The starting design, an 80-residue minibinder, had no reliably predicted position on its target, an ASCH domain-containing protein from Limimonas halophila. All structures and binding outcomes described here were computational predictions, and none was measured.

Target sequence: MKQALFLQIVMAPGNVRAILAGAKTQTRRLAWRPDGRPTRWRQLHDRVRAGEAVTLWVREAHAFDADGTPIYRATTARTDVRRWRSPIHMPWRACRLTLTLTDTRLAPVTAISEADARAEGAPPSADGTHRAGFREMWESLHGRGAWDADPEVVALSFTAHRWDEQNA

Starting binder sequence: FNLSDYLKESDPNDPSKREVSLDEKDDGDSYAERLKKVLKALLENGIDFVRLRVRFSDGDVGIYNLSAEEREDLLDDMIQ

In silico complex, binder last:
Amino acid sequence: MKQALFLQIVMAPGNVRAILAGAKTQTRRLAWRPDGRPTRWRQLHDRVRAGEAVTLWVREAHAFDADGTPIYRATTARTDVRRWRSPIHMPWRACRLTLTLTDTRLAPVTAISEADARAEGAPPSADGTHRAGFREMWESLHGRGAWDADPEVVALSFTAHRWDEQNA
Amino acid sequence: FNLSDYLKESDPNDPSKREVSLDEKDDGDSYAERLKKVLKALLENGIDFVRLRVRFSDGDVGIYNLSAEEREDLLDDMIQ
Repeated sequence: MKQALFLQIVMAPGNVRAILAGAKTQTRRLAWRPDGRPTRWRQLHDRVRAGEAVTLWVREAHAFDADGTPIYRATTARTDVRRWRSPIHMPWRACRLTLTLTDTRLAPVTAISEADARAEGAPPSADGTHRAGFREMWESLHGRGAWDADPEVVALSFTAHRWDEQNA
Repeated sequence: FNLSDYLKESDPNDPSKREVSLDEKDDGDSYAERLKKVLKALLENGIDFVRLRVRFSDGDVGIYNLSAEEREDLLDDMIQ
């Protein structure tokens, strides 16, 4: 009898918006640490390949109003939030979005196809390709040269579920 | 970077009393870099367990008890 895994994942506001809009159904994470040991994502890949069910709960940039109600940087219309809390400290009680993993794949980051780059939710670059748009996003997150280093990544494919009561 | 600026050992004979304090400033980007440096330094110094005390920019305080494994997982999230 297999147990479901419930693990956290950090997402930037643009990626949260893309998930909520239905545009983002994949995300890529580094497979290896700088010292050559596997990341949690590489280890997760083996567990998914072994048939374990995985749900990831999304941590995102947020704040709390005076009543303790979460405000989410990705989607708020409010203009009066002066300080945002880092997603790395978001408590479970504030989570509105979970991802059910449907597949994981191990590949070099530059092996991403145009179709997979669309699934990453990155807007196209000036040349009109989503693959180039994903490259721009990748380097904005990981630094200049991070694409040409062509690190191995775990591609996480998922379906998204909102916990927002208006959209439950 | 100097870990001793952040790490307090109230009882050097009890590793469970090790605490690191951080302030999440108004520019959250700077906080993330300081946290990465602290987590890396704790691992490099072989510190197996630490209590992380964070003062958020809204004045709240969070307490996190972090094993070395939990710190590595957090770094894996932050490298992305």

The first mutant carried Gly28→Glu in the binder's first helix, where no contacts could be assigned to the glycine. It ranked better and became the parent sequence. Glu28 formed a salt bridge with target Arg73, a charge pair that probably helped to fix the binder's orientation.

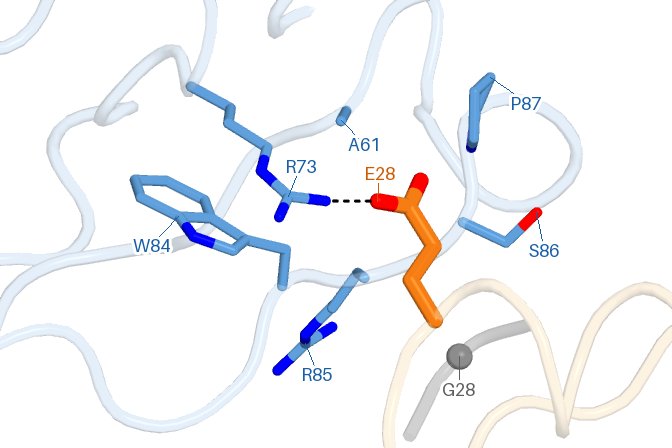
Gly28→Glu near target Arg73 and Trp84 to Pro87, with the old residue in gray, the new side chain in orange and target residues in blue. Throughout, dashed lines are the polar contacts of just the one model drawn; the text counts only contacts that most of the models share.

Val61→Glu changed a residue in the binder's fourth strand that made no consistent contact with the target. The ranking hardly moved, and the parent sequence was kept. Glu61 found no partner either. Elsewhere, binder Val54 gained packing against target His89 while binder Asp77 lost contact with target Gln8 and Arg40, changes that may have offset each other.

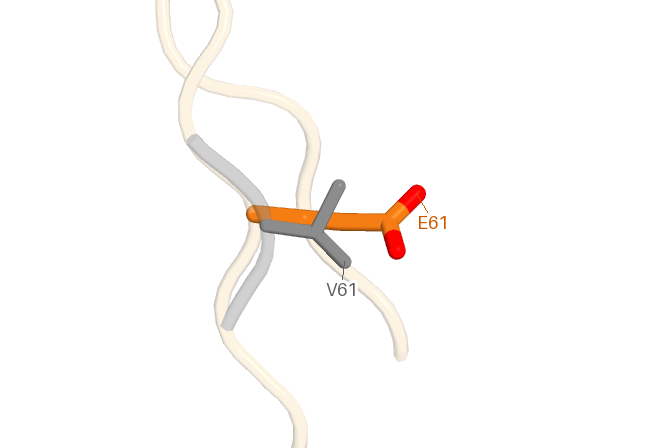
Val61→Glu, with no target residue near enough to be shown.

In Glu28→Trp + Ser57→Trp + Gln80→Tyr, the replaced glutamate had paired with target Arg73, the serine had rested against target Arg83, and the glutamine had brushed the target around Val10 to Ala12. This mutant ranked lower and was dropped. It had no dependable placement. Loss of the salt bridge was a plausible cause, but could not be separated from the added aromatic bulk.

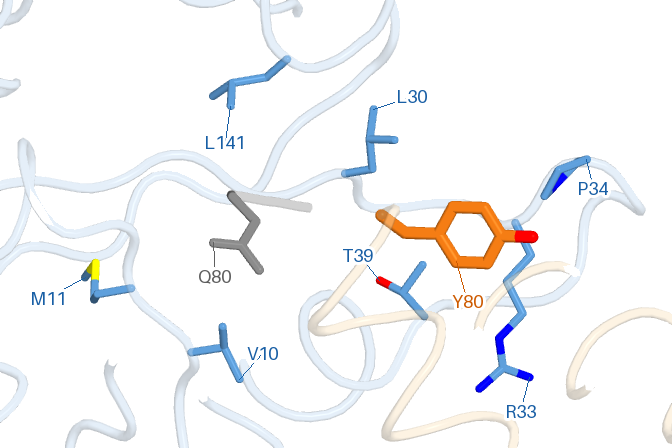
Gln80→Tyr, overlaid on the parent's pose, near target Val10, Met11 and Leu141.

Val20→Ile + Glu24→Arg + Ile79→Arg altered the binder's second strand and tail. Val20 had no lasting contact, Glu24 lay against target Arg85 and hydrogen-bonded to the backbone of target Ser86, and Ile79 touched target Leu30. The calculation strongly disfavored the combination, and no clear binding mode remained. The new arginines may have been repelled by this arginine-rich surface, although no single substitution could be blamed.

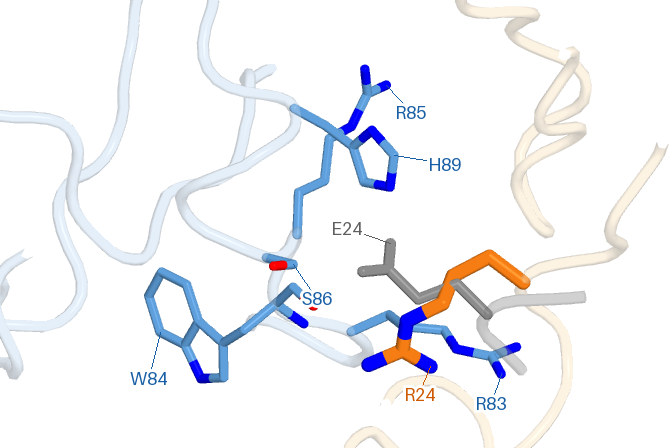
Glu24→Arg beside target Arg83 to Ser86 and His89.

Glu24→Gly on its own removed the side chain that met target Arg85 and Ser86. The mutant ranked far worse than the parent sequence and could not be placed with confidence. This suggested that the side chain was an anchor, though glycine's flexibility may also have loosened the strand.

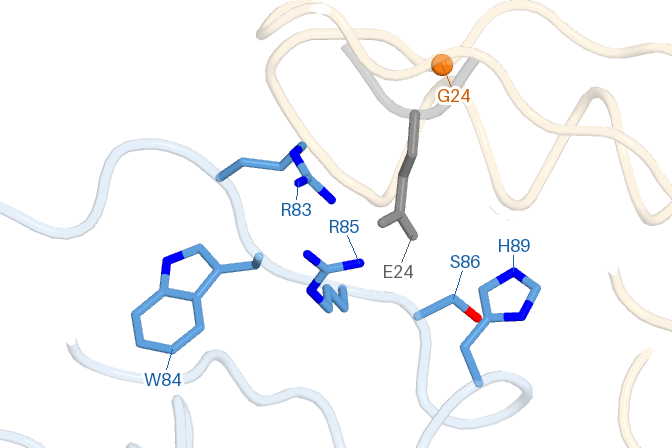
Glu24→Gly beside target Arg83 to Ser86 and His89.

Asp26→Gln replaced a binder loop residue whose backbone hydrogen-bonded to target Arg83. The modelled interaction got weaker, and the binder's position became uncertain. Because glutamine offers the same backbone groups, the cause may have been the loss of negative charge or a change in loop shape.

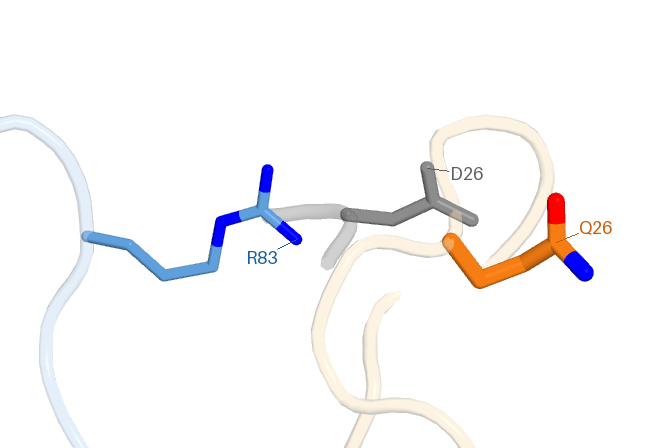
Asp26→Gln, overlaid on the parent's pose, next to target Arg83.

Leu74→Tyr, in the binder's second helix, enlarged a residue that only grazed target Ile88. It ranked worse and was not retained. No reliable pose emerged, possibly because the larger, more polar ring did not fit the space that leucine had occupied.

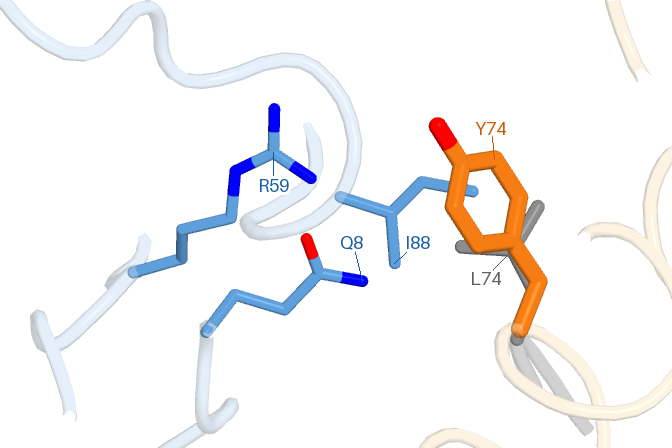
Leu74→Tyr with target Gln8, Arg59 and Ile88.

Another mutant combined Tyr31→Asp + Asp60→Ala + Asp76→Ile. Tyr31 had packed against target Ser86 and His89, hydrogen-bonding to the latter, and Asp60 had paired with target Arg85. Asp76 had formed a salt bridge with target Arg33, lain against target Thr39 and Arg40, and hydrogen-bonded to the Arg40 backbone. The mutant ranked far lower, with no well-defined placement. Removing contacts from several patches at once probably explained the drop, but each substitution's share was unknown.

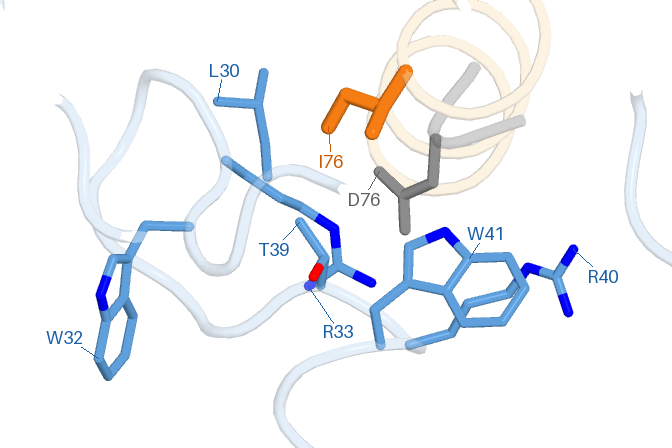
Asp76→Ile among target Arg33, Thr39, Arg40 and Trp41.

Asp26→Glu lengthened the loop residue whose backbone bonded to target Arg83. It ranked about level with the parent sequence, which kept Asp26. Glu26 formed a salt bridge with target Arg82 in place of the earlier bond. Taken with the glutamine result, this suggested that charge mattered more here than side-chain length.

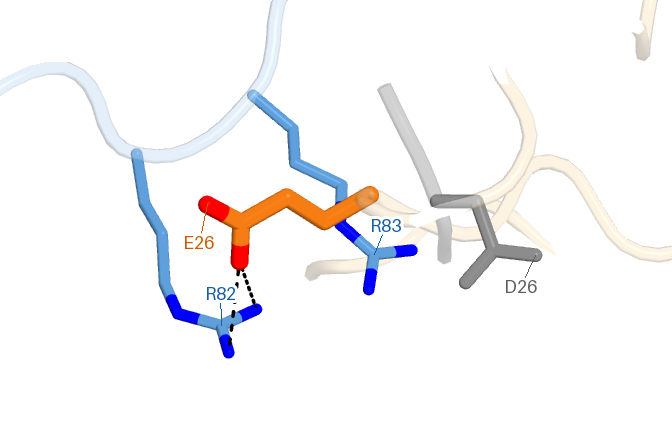
Asp26→Glu with target Arg82 and Arg83.

Glu24→Gln neutralized the side chain that contacted target Arg85 and the Ser86 backbone. The modelled interaction got stronger, and the substitution was carried forward. Gln24 hydrogen-bonded to the backbones of both target Trp84 and Ser86 and packed against Arg85 and Ser86, while binder Val54 came against target His89. An amide can donate as well as accept hydrogen bonds, which probably suited this stretch of backbone better than a carboxylate did.

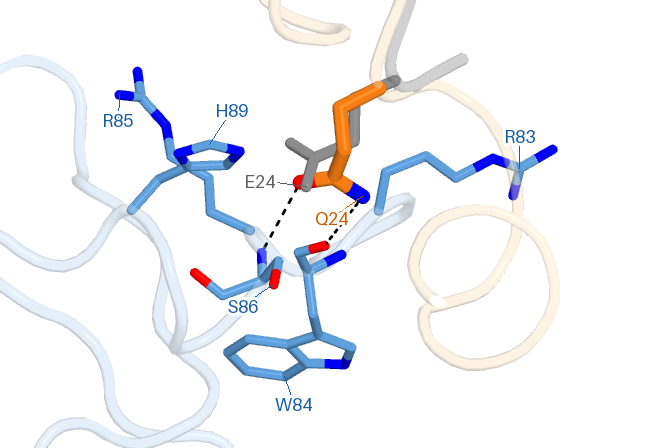
Glu24→Gln beside target Arg83 to Ser86 and His89.

Glu28→Asp + Phe56→Leu + Ile79→Phe was made in the new parent sequence. There, Glu28 paired with target Arg73, Phe56 lay against target Arg85 and His89, and Ile79 touched target Leu30 and hydrogen-bonded through its own backbone to target His142. The calculation disfavored this mutant. Asp28 and Leu56 kept the same partners, whereas Phe79 only skimmed His142. New hydrogen bonds, from binder Tyr64 to target His89 and from the binder's Asp76 backbone to target Trp41, evidently did not compensate. Either the shorter side chains or the looser tail could have been responsible.

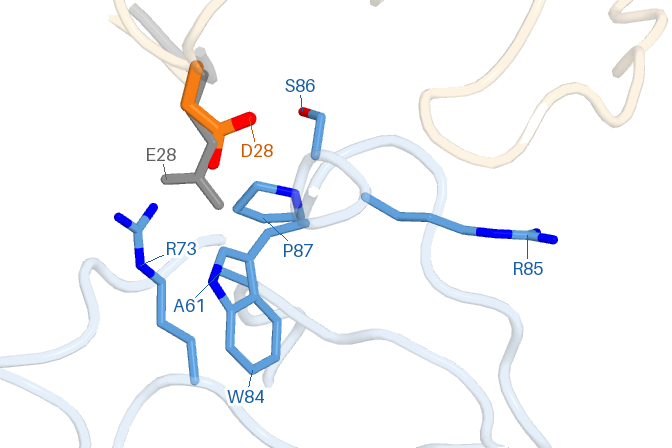
Glu28→Asp near target Arg73 and Trp84 to Pro87.

Asp60→Thr replaced the fourth-strand residue that formed a salt bridge with target Arg85. It ranked worse and was discarded. Thr60 still hydrogen-bonded to Arg85, but the binder shifted, and its Val54 and Ile79 lost their packing against target His89 and Leu30, respectively. A neutral hydroxyl apparently held this arginine less well than a carboxylate.

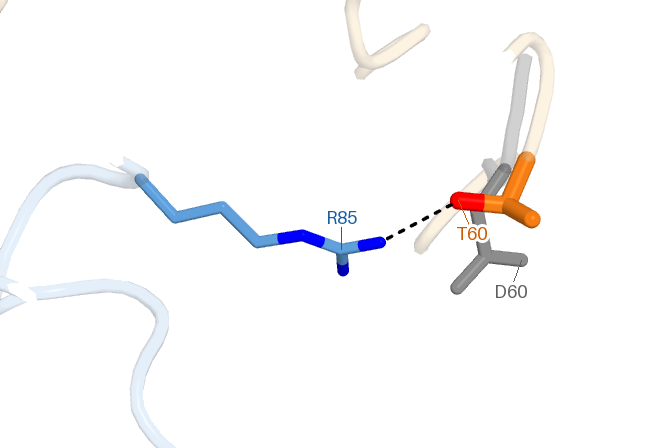
Asp60→Thr with target Arg85.

Tyr64→Met, on the same strand, removed a ring that rested against target His89. The calculation favored the mutant, which became the parent sequence. Met64 made only light contact with target Arg59, Ile88 and His89. Binder Asp60 gained packing against target Arg85, and binder Gln80 met target Met11 and hydrogen-bonded to the Ala12 backbone, although binder Ile79 eased away from target Leu30. The slimmer, flexible methionine may have let the rest of the interface settle.

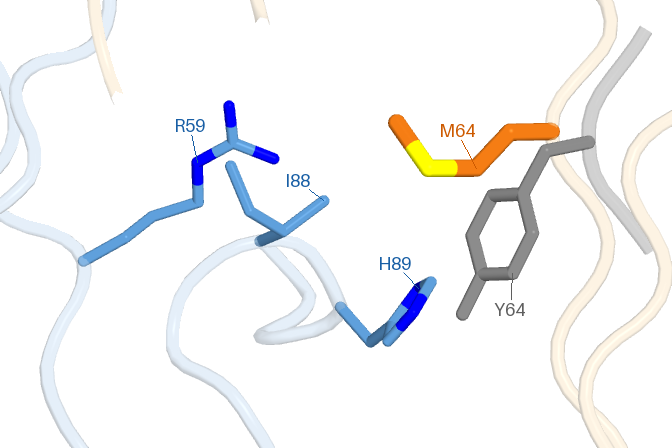
Tyr64→Met with target Arg59, Ile88 and His89.

Glu33→Ala + Arg71→Ile + Ile79→Asn changed two helix residues with no persistent target contact and a tail residue that lightly touched target Arg29, Leu30 and His142. This mutant ranked higher, and all three substitutions were kept. Ala33 and Ile71 remained out of steady contact and Asn79 only brushed His142, so their own contacts did not explain the gain. The effect may have been indirect: binder Asp77 gained packing against target Ile9, a hydrogen bond to the Val10 backbone and a salt bridge with Arg29. Packing was lost between binder Asp77 and target Arg40, and between binder Gln80 and target Met11.

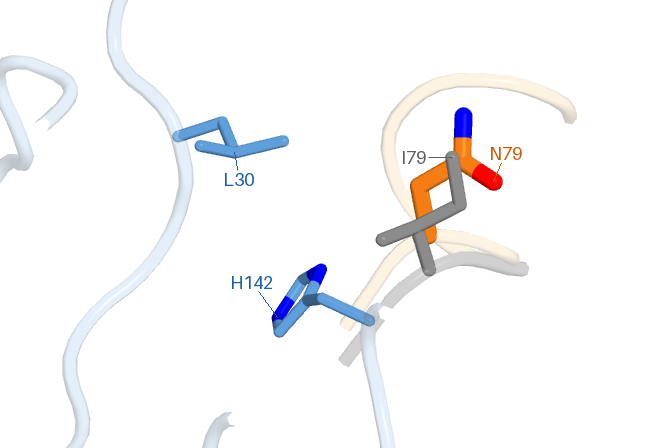
Ile79→Asn with target Leu30 and His142.

Glu72→Asp shortened a second-helix residue that packed against target Arg33 and formed salt bridges with Arg33 and Arg37. The ranking was essentially unchanged, and Glu72 stayed. Asp72 made the same contacts, suggesting that these flexible arginines could accommodate either acid.

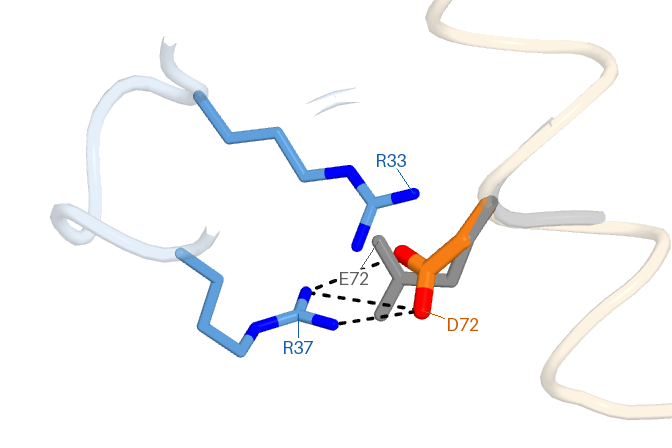
Glu72→Asp with target Arg33 and Arg37.

The best design overall carried Glu24→Gln + Gly28→Glu + Glu33→Ala + Tyr64→Met + Arg71→Ile + Ile79→Asn. It ranked far better than the starting design, and its interface was predicted with confidence.

Final binder sequence: FNLSDYLKESDPNDPSKREVSLDQKDDEDSYAARLKKVLKALLENGIDFVRLRVRFSDGDVGIMNLSAEEIEDLLDDMNQ

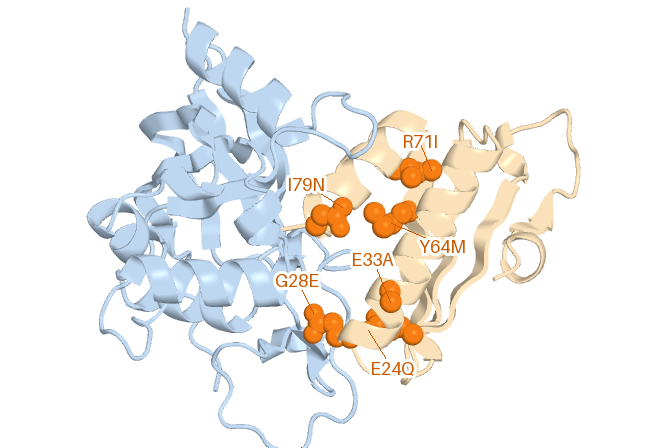
The final complex, with the target in pale blue, the binder in pale orange and side chains that differ from the start as orange spheres.

Overall, the predictions favored a binder that met the target's arginines with acidic side chains: Glu28 for Arg73, Asp58 and Asp60 for Arg85, and Glu72, Asp73, Asp76 and Asp77 for the patch of Arg29, Arg33, Arg37 and Arg40. Either acid served at binder positions 26 and 72. Position 24, which faced target backbone, did best with a neutral amide. Nonpolar and aromatic residues completed the modelled interface, with binder Tyr31, Val54 and Phe56 against target His89, and binder Leu35, Met64, Leu74 and Met78 around target Ile88, although most of these were not tested individually.

The calculation disfavored glycine at binder positions 24 and 28, the neutral replacements tried at 26 and 60, and tyrosine relative to Met64 or Leu74. Combinations that added arginines or removed salt bridges also ranked lower, but gave less certain guidance about any one position.